# A nanobody interface on a *Thermosphaera aggregans* receiver protein

A histidine on a β-strand, surrounded by hydrophobic side chains and flanked by lysines, marked the site studied here. The target was a response regulator receiver protein from *Thermosphaera aggregans*, and the binder was a nanobody. Every structure and every effect on binding described below was computed rather than measured.

Target sequence: MVGNNIIVVTVGKGWVSSLASSEKLLVYDMDSRKILAEIPSPGINIDVLEDLLDEYDASILVSTSIPEESILAIEEGGVKIHIVKPVKLEEFLENL

Starting nanobody: QVQLVESGGGSVQAGGSLRLSCAASGSISDLPEVGWFRQAPGKEREGVAALIIVFRRPYYADSVKGRFTVSLDNAKNTVYLQMNSLKPEDTALYYCAAALKSDFEEIPPEDYDYWGQGTQVTVSA

Predicted structure:
């Protein structure tokens, strides 16, 4: 049983970003509070995003926005979408 | 469209306890954030407590820390505000509200998108 509390965060220029404008995905383990990976973002390429979320057993995708047409596909993959206001990545992780 | 309904308000003497409930028309676990606010006569509405739903992460105004607890019951589709050690200055109309984007800092009312009609809490000396 691995990665029950794995979250993925869309990141750009040191901030939590939208999916569309993200530069990377941060894979973060809530239990250990460690960054597992930083991956170039697939942006709105949903097939690639779904594959990445599945590879890491992500349970939550965190972003400032997700395109409406992508939401259903992500949620059908068993991933909960969580929307936040723009915030520096360090601040987000510290307050998690 | 989310509809929120508060209940559990009433009158109590100082030092007493009340538990407020916030029920949602849809699944409350799908909301990013649920907050409790209050407004006393002649004052501006202020944030009291909030819960970031997916992380079960609570936060509180300084004036209520240690006395109030916010929680979620998924089975009952309800967010609660447990209010202990009540003081006359806690007297206010209490509102439940939901935000479509979470914020990990202060609980400003202008960031919340859906509001209940409020439930009155009165604390007598």
């Amino acid at each position: 049983m691995v990665g029950n509390n794995i979250i993925v965060v869309t990141v750009g220029k040191g901030w939590v970003s939208s999916l569309a404008s993200s530069e990377k995905l941060l894979v973060y383990d809530m239990d250990s509070r460690k960054i597992l990976a930083e991956i170039p973002s697939p942006g709105i390429n949903i097939d690639v995003l779904e594959d990445l979320l599945d590879e890491y057993d992500a349970s939550i995708l965190v972003s400032t926005s997700i395109p409406e047409e992508s939401i259903l596909a992500i949620e059908e993959g068993g991933v909960k979408i969580h929307i936040v206001k723009p915030v520096k990545l360090e601040e987000f992780l510290e307050n998690l | 469209q989310v509809q929120l309904v508060e209940s559990g308000g009433g009158s109590v003497q100082a030092g007493g306890s009340l538990r407020l409930s916030c029920a949602a028309s849809g699944s409350i676990s799908d909301l990013p954030e649920v907050g409790w606010f209050r407004q006393a006569p002649g004052k501006e509405r202020e944030g009291v407590a909030a819960l970031i739903i997916v992380f079960r992460r609570p936060y509180y105004a300084d004036s209520v820390k240690g006395r109030f607890t916010v929680s979620l019951d998924n089975a009952k589709n309800t967010v609660y505000l447990q209010m202990n050690s009540l003081k006359p200055e806690d007297t206010a109309l209490y509102y439940c509200a939901a935000a479509l984007k979470s914020d990990f800092e202060e609980i400003p009312p202008e960031d919340y998108d859906y509001w209940g009609q409020g439930t009155q809490v009165t604390v007598s000396a």

Residues were numbered sequentially along each chain, not by an antibody scheme. Mutations always refer to the binder. Each variant was made from, and compared with, the best design so far, called the template.

## The CDR loops around the histidine

With V54I, S102L and D103Y applied, predicted binding was greatly reduced. In the template, binder V54 rested on target I60, K80 and H82, and binder D103 on target K85. Binder S102 hydrogen-bonded to target H82 and paired its backbone with I83 and K85. The variant could not be placed reliably, but leucine may have been too bulky so close to the strand.

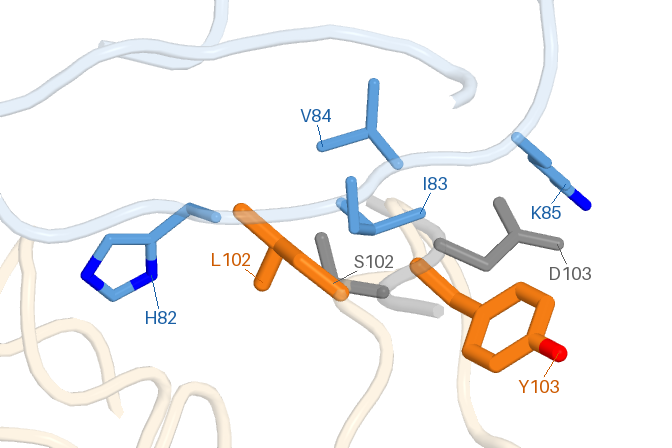
S102L and D103Y beside target H82, I83 and K85, with old side chains in gray, new ones in orange and target residues in blue. Each close-up shows one of several predicted models, with close polar atoms joined by dashes; some don't hold up in repeat predictions, and the text doesn't count them.

As far as predicted binding went, I52H, K101V and F104Q were strongly detrimental. Binder I52 had grazed target H82, binder K101 had leaned on target I83, and binder F104 had covered F92 and N95 of the target helix. No dependable pose emerged. Polar glutamine was plausibly a poor partner for target F92.

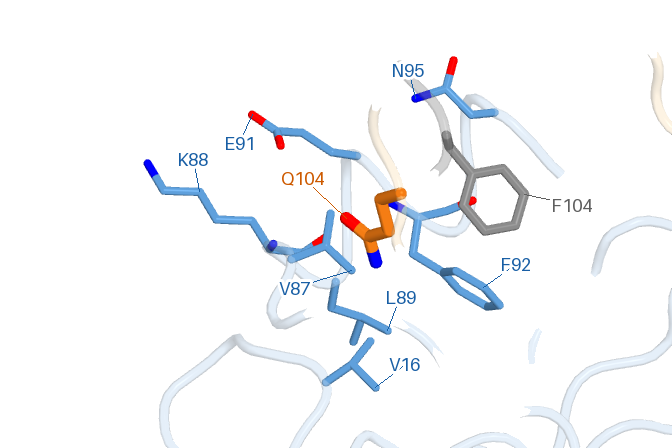
F104Q, overlaid on the template's pose, near target V87, E91, F92 and N95.

Under V54L, F55A and D103G, the interaction was predicted to be disfavoured, though less severely. Binder F55 had occupied a largely hydrophobic patch formed by target I7, M30, I60, H82 and L96. Alanine could hardly fill that space, although the uncertain pose left the share of each mutation unknown.

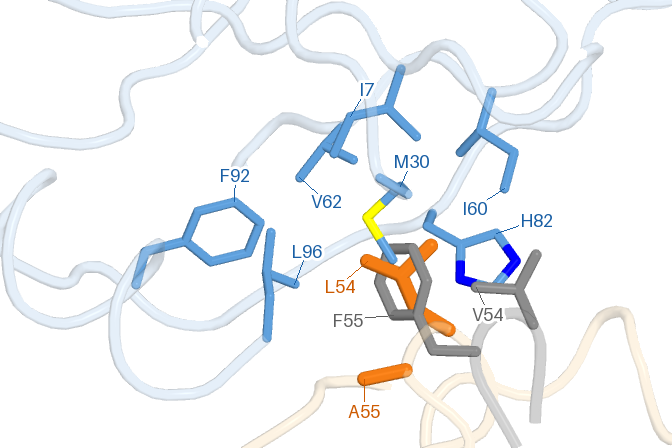
F55A and V54L facing target I7, M30, I60, H82 and L96.

The computed effect of S29A, R57Y and L100I was very unfavourable, and the binder's position became uncertain. Binder S29 had bonded to target K80 through its backbone, which alanine retains, and binder L100 had only brushed target I83. Suspicion therefore fell on binder R57, whose hydrogen bond to the target N95 backbone a rigid tyrosine might not reproduce.

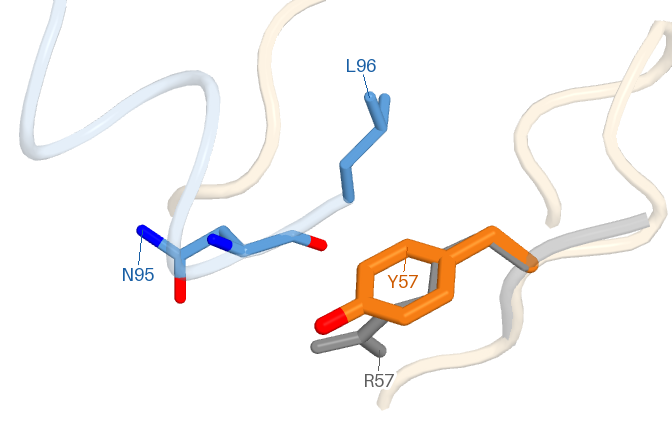
R57Y, overlaid on the template's pose, beside target N95 and L96.

## The strand edge and its flanking lysines

When F55T, L100W and S102W were made, binding was expected to be far poorer. Threonine removed the binder's aromatic ring from the hydrophobic patch, while the tryptophans added bulk beside the target strand at H82 and I83. Either change could explain the lack of a credible complex.

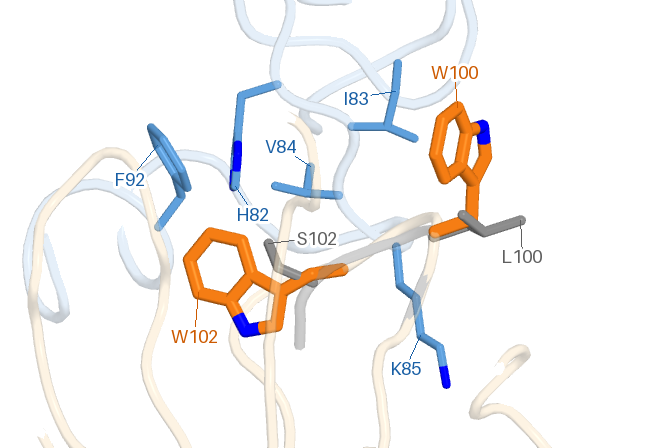
S102W and L100W, overlaid on the template's pose, along target H82 to K85.

With D30N, V54F and F104R applied, modelled binding fell sharply and no pose was trustworthy. Asparagine lacked the charge for binder D30's salt bridge to target K80, phenylalanine enlarged the side chain resting on target I60, and arginine replaced the ring against target F92 with a charge. Their contributions could not be separated.

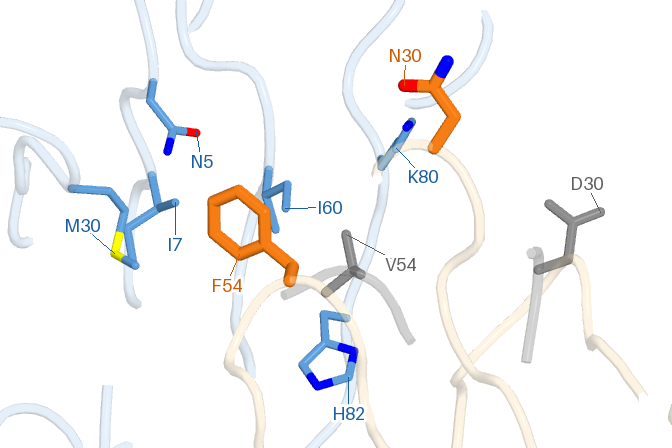
V54F and D30N near target I60, K80 and H82.

For predicted binding, L100R, S102E and E105M were highly detrimental. Methionine removed the like-charge pairing of binder E105 with target E91, which should in principle have helped. The other mutations put long, charged side chains by the target strand and may have disrupted backbone pairing, though the model was too uncertain to show this.

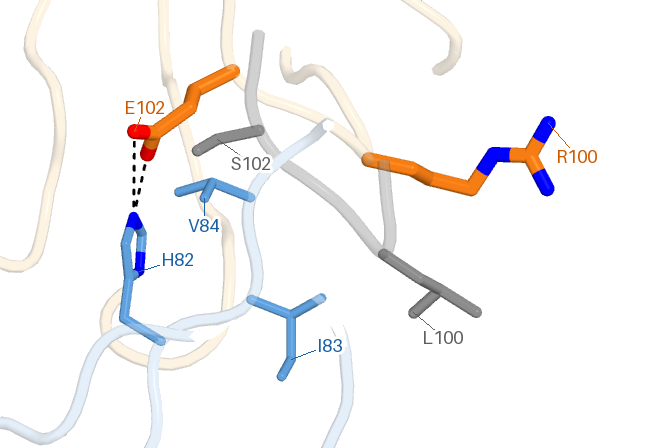
S102E and L100R beside target H82, I83 and V84.

Under D30S, K101A and S102A, the interaction was predicted to be favoured, and this variant became the template. Binder A102 gave up the hydrogen bond to target H82 but kept the backbone pairing with I83 and K85. Binder A101 lay against target V84 and K85, where the lysine had contacted I83. Binder residues 29 and 30 lost their bonds to target K80, while binder R57 gained one to the target L96 backbone. Small side chains perhaps let CDR3 settle onto the strand, and removing a lysine may have eased repulsion from target K85.

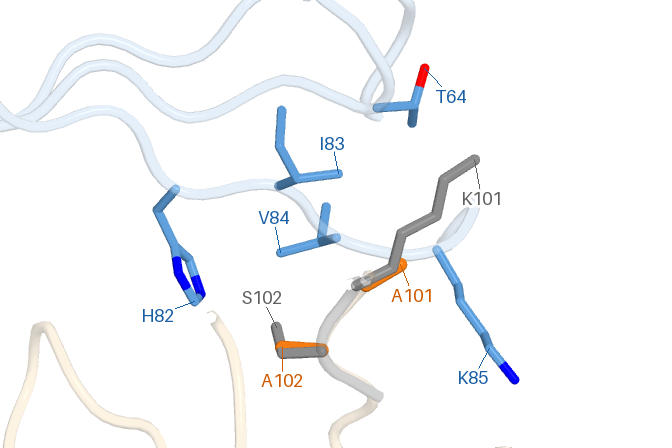
S102A and K101A along target H82, I83, V84 and K85.

The predicted effect of P32A, R57H and A102I was severely detrimental, leaving no reliable pose. Binder P32 had only skimmed target H82 and I83. Histidine was probably too short to replace binder R57's bonds to the target N95 and L96 backbone, and isoleucine returned bulk to the strand-pairing position.

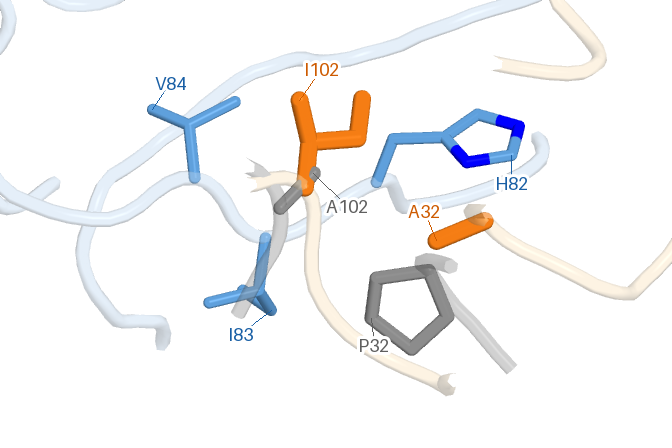
A102I and P32A next to target H82, I83 and V84.

With R57H, A101S and D111A, binding was likely to be much poorer, and the binder's placement was again doubtful. Besides shortening binder R57, the variant put a hydroxyl where binder A101 had met target V84 and removed the acid that formed a salt bridge with target K85. Any of these could have contributed.

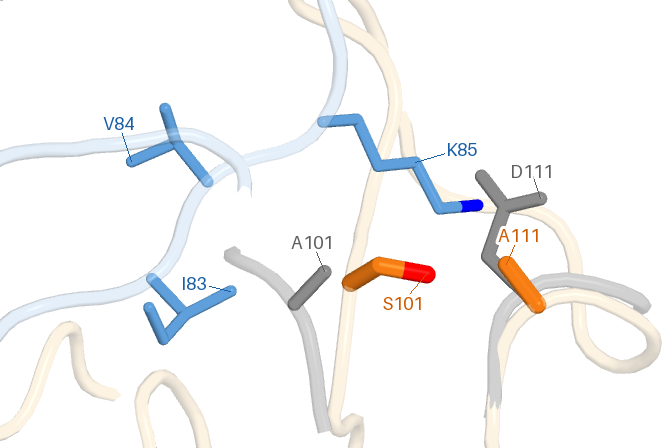
A101S and D111A, overlaid on the template's pose, by target I83, V84 and K85.

## The helix and the neighbouring strands

With L100D, F104G and D111E applied, predicted binding dropped steeply and no convincing complex formed. Glutamate preserved the charge facing target K85, but aspartate added an acid near hydrophobic target I83. Glycine left no side chain to cover target F92 and N95, which seemed the most direct loss.

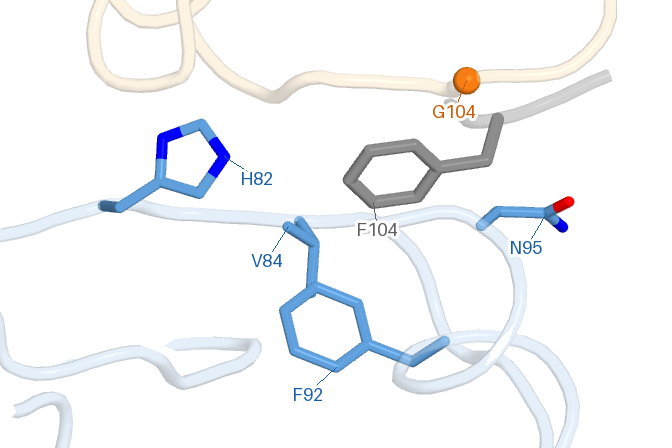
F104G opposite target H82, V84, F92 and N95.

In terms of computed binding, Y59H, A102P and D103G were strongly detrimental. Binder Y59 had hydrogen-bonded to the target N95 backbone, which histidine might not reach. Proline has no amide hydrogen to donate, so it could not fully preserve binder A102's pairing with target I83 and K85. Without a dependable pose, both explanations remained inferences.

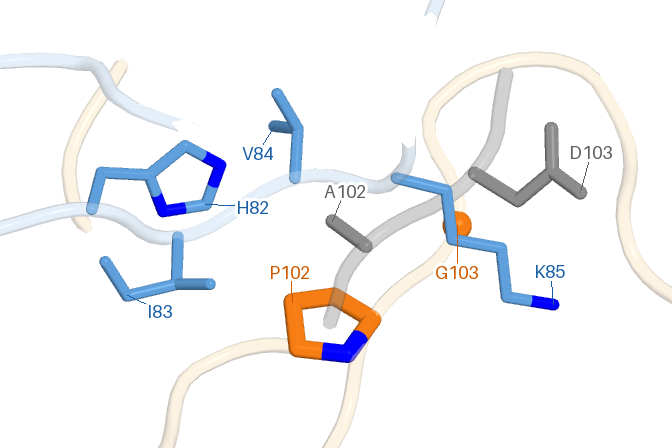
A102P and D103G along target H82 to K85.

Under S30D, P32Y and V54I, the interaction was predicted to be heavily disfavoured, with no settled pose. Binder S30 had made no lasting contact, and restoring the aspartate that once paired with target K80 did not rescue the variant. Tyrosine and isoleucine both added volume near target H82, where room may have been limited.

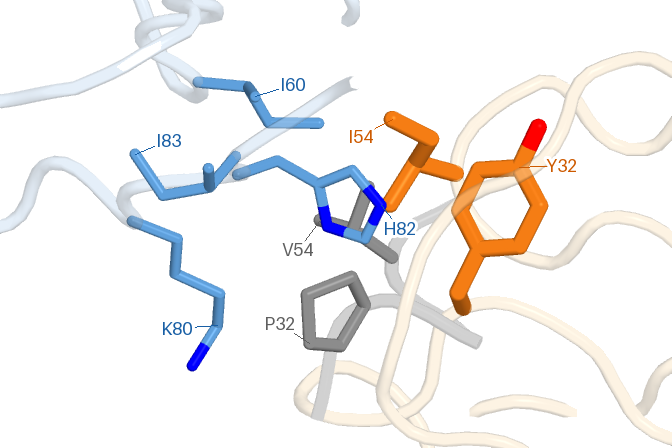
V54I and P32Y around target I60, K80, H82 and I83.

The modelled effect of V54F, R57E and F104Y was very unfavourable, and the new contacts were uncertain. Glutamate could not donate binder R57's hydrogen bonds to the backbone of target N95 and L96. Phenylalanine may have crowded target I60 and H82, while tyrosine added a hydroxyl to the ring facing target F92.

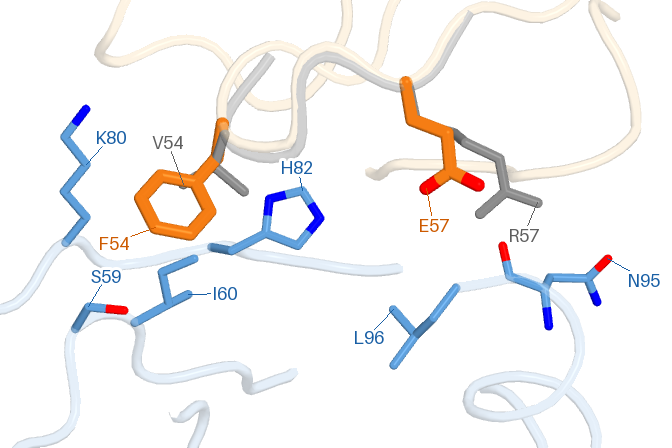
V54F and R57E, overlaid on the template's pose, near target I60, H82, N95 and L96.

When D103G, F104L and E105T were made, binding was predicted to be far better, and the variant became the template. Binder L104 retained the contacts with target F92 and N95 and also reached V87 and E91, suggesting that flexible leucine fitted beside the helix better than a flat ring. Binder T105 only grazed target N95 but removed the negative charge near E91. Binder G103 gave up the contact with target K85, perhaps freeing the loop to adjust. No mutation could be credited alone, and D103G had also appeared in two poorer variants.

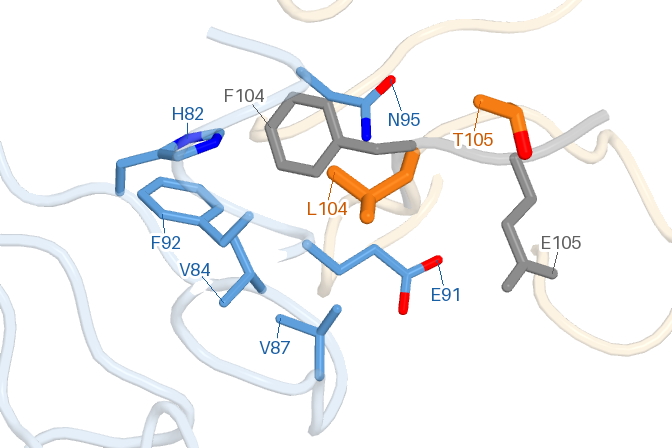
F104L and E105T against target V87, E91, F92 and N95.

With I52S, R57S and L104P applied, predicted binding was greatly reduced and the pose became unreliable. Binder R57 had by then rested on target N95 and bonded to both its backbone and side chain, a reach that serine lacked. Proline probably sacrificed binder L104's packing against the helix and constrained the loop.

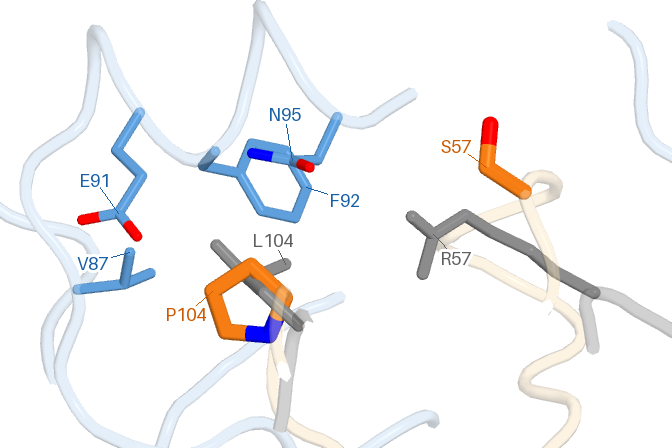
L104P and R57S facing target V87, E91, F92 and N95.

As far as predicted binding went, I52A, L104I and P108F were neutral, and the template was retained. Binder A52 still brushed target H82, and binder F108, like the proline, made no stable contact. Binder I104 kept target V87 and N95 but lost E91 and F92. Binder F55 meanwhile gained target I7, V62 and F92, which may have compensated.

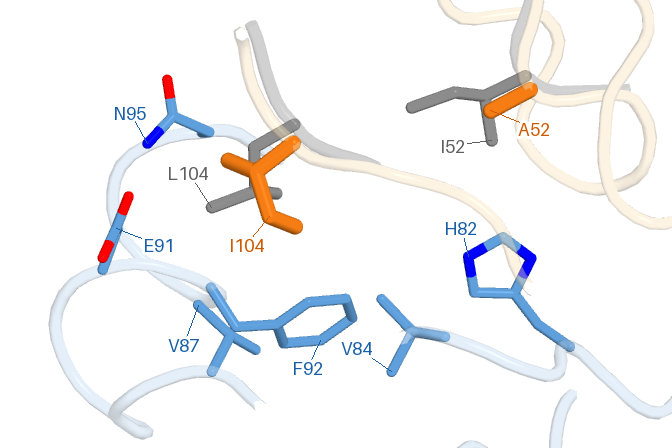
L104I and I52A near target H82, V87, E91, F92 and N95.

Under A102N, G103I and L104N, the interaction was predicted to be strongly disfavoured. The variant enlarged the binder's strand-pairing residue, stiffened a glycine position that had no steady contact, and offered a polar amide to target V87 and F92. No reliable pose was found, but the result agreed with earlier losses involving bulk at binder 102 or polarity at 104.

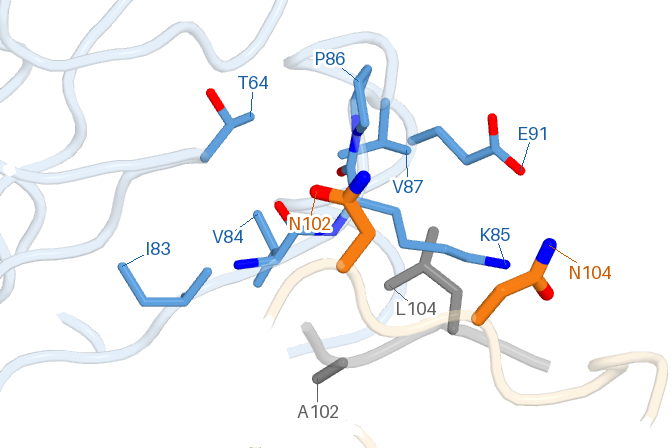
A102N and L104N, overlaid on the template's pose, by target I83, K85, V87 and E91.

## The complex as a whole

The best design carried D30S, K101A, S102A, D103G, F104L and E105T. Its interface was modelled with confidence, and it was predicted to bind far better than the starting nanobody.

Final sequence: QVQLVESGGGSVQAGGSLRLSCAASGSISSLPEVGWFRQAPGKEREGVAALIIVFRRPYYADSVKGRFTVSLDNAKNTVYLQMNSLKPEDTALYYCAAALAAGLTEIPPEDYDYWGQGTQVTVSA

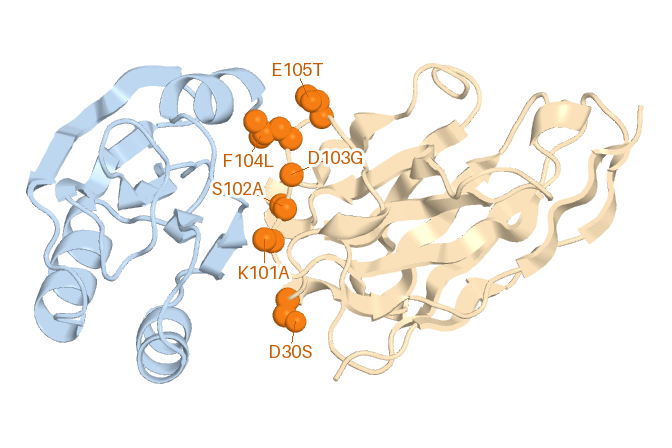
The final complex, with the target in pale blue, the binder in pale orange and the side chains that differ from the start as orange spheres.

Because mutations always came in groups, the preferences at single positions were inferences. In CDR3, the predictions favoured a small residue at binder 102, pairing its backbone with target I83 and K85, and alanine at 101. They favoured an aliphatic side chain at binder 104, with leucine covering target V87, E91, F92 and N95, and retained binder D111 opposite target K85. In CDR2, they favoured keeping compact V54 by target I60 and H82, aromatic F55 in the hydrophobic patch, and long, hydrogen-donating R57 at target N95. The salt bridge to target K80 and the hydrogen bond to H82 appeared dispensable.

The predictions argued against bulk or proline at binder 102, larger residues at 54, small ones at 55 and replacement of R57. They also disfavoured polar side chains, glycine or proline at binder 104 and, more tentatively, an acid at 105 beside target E91.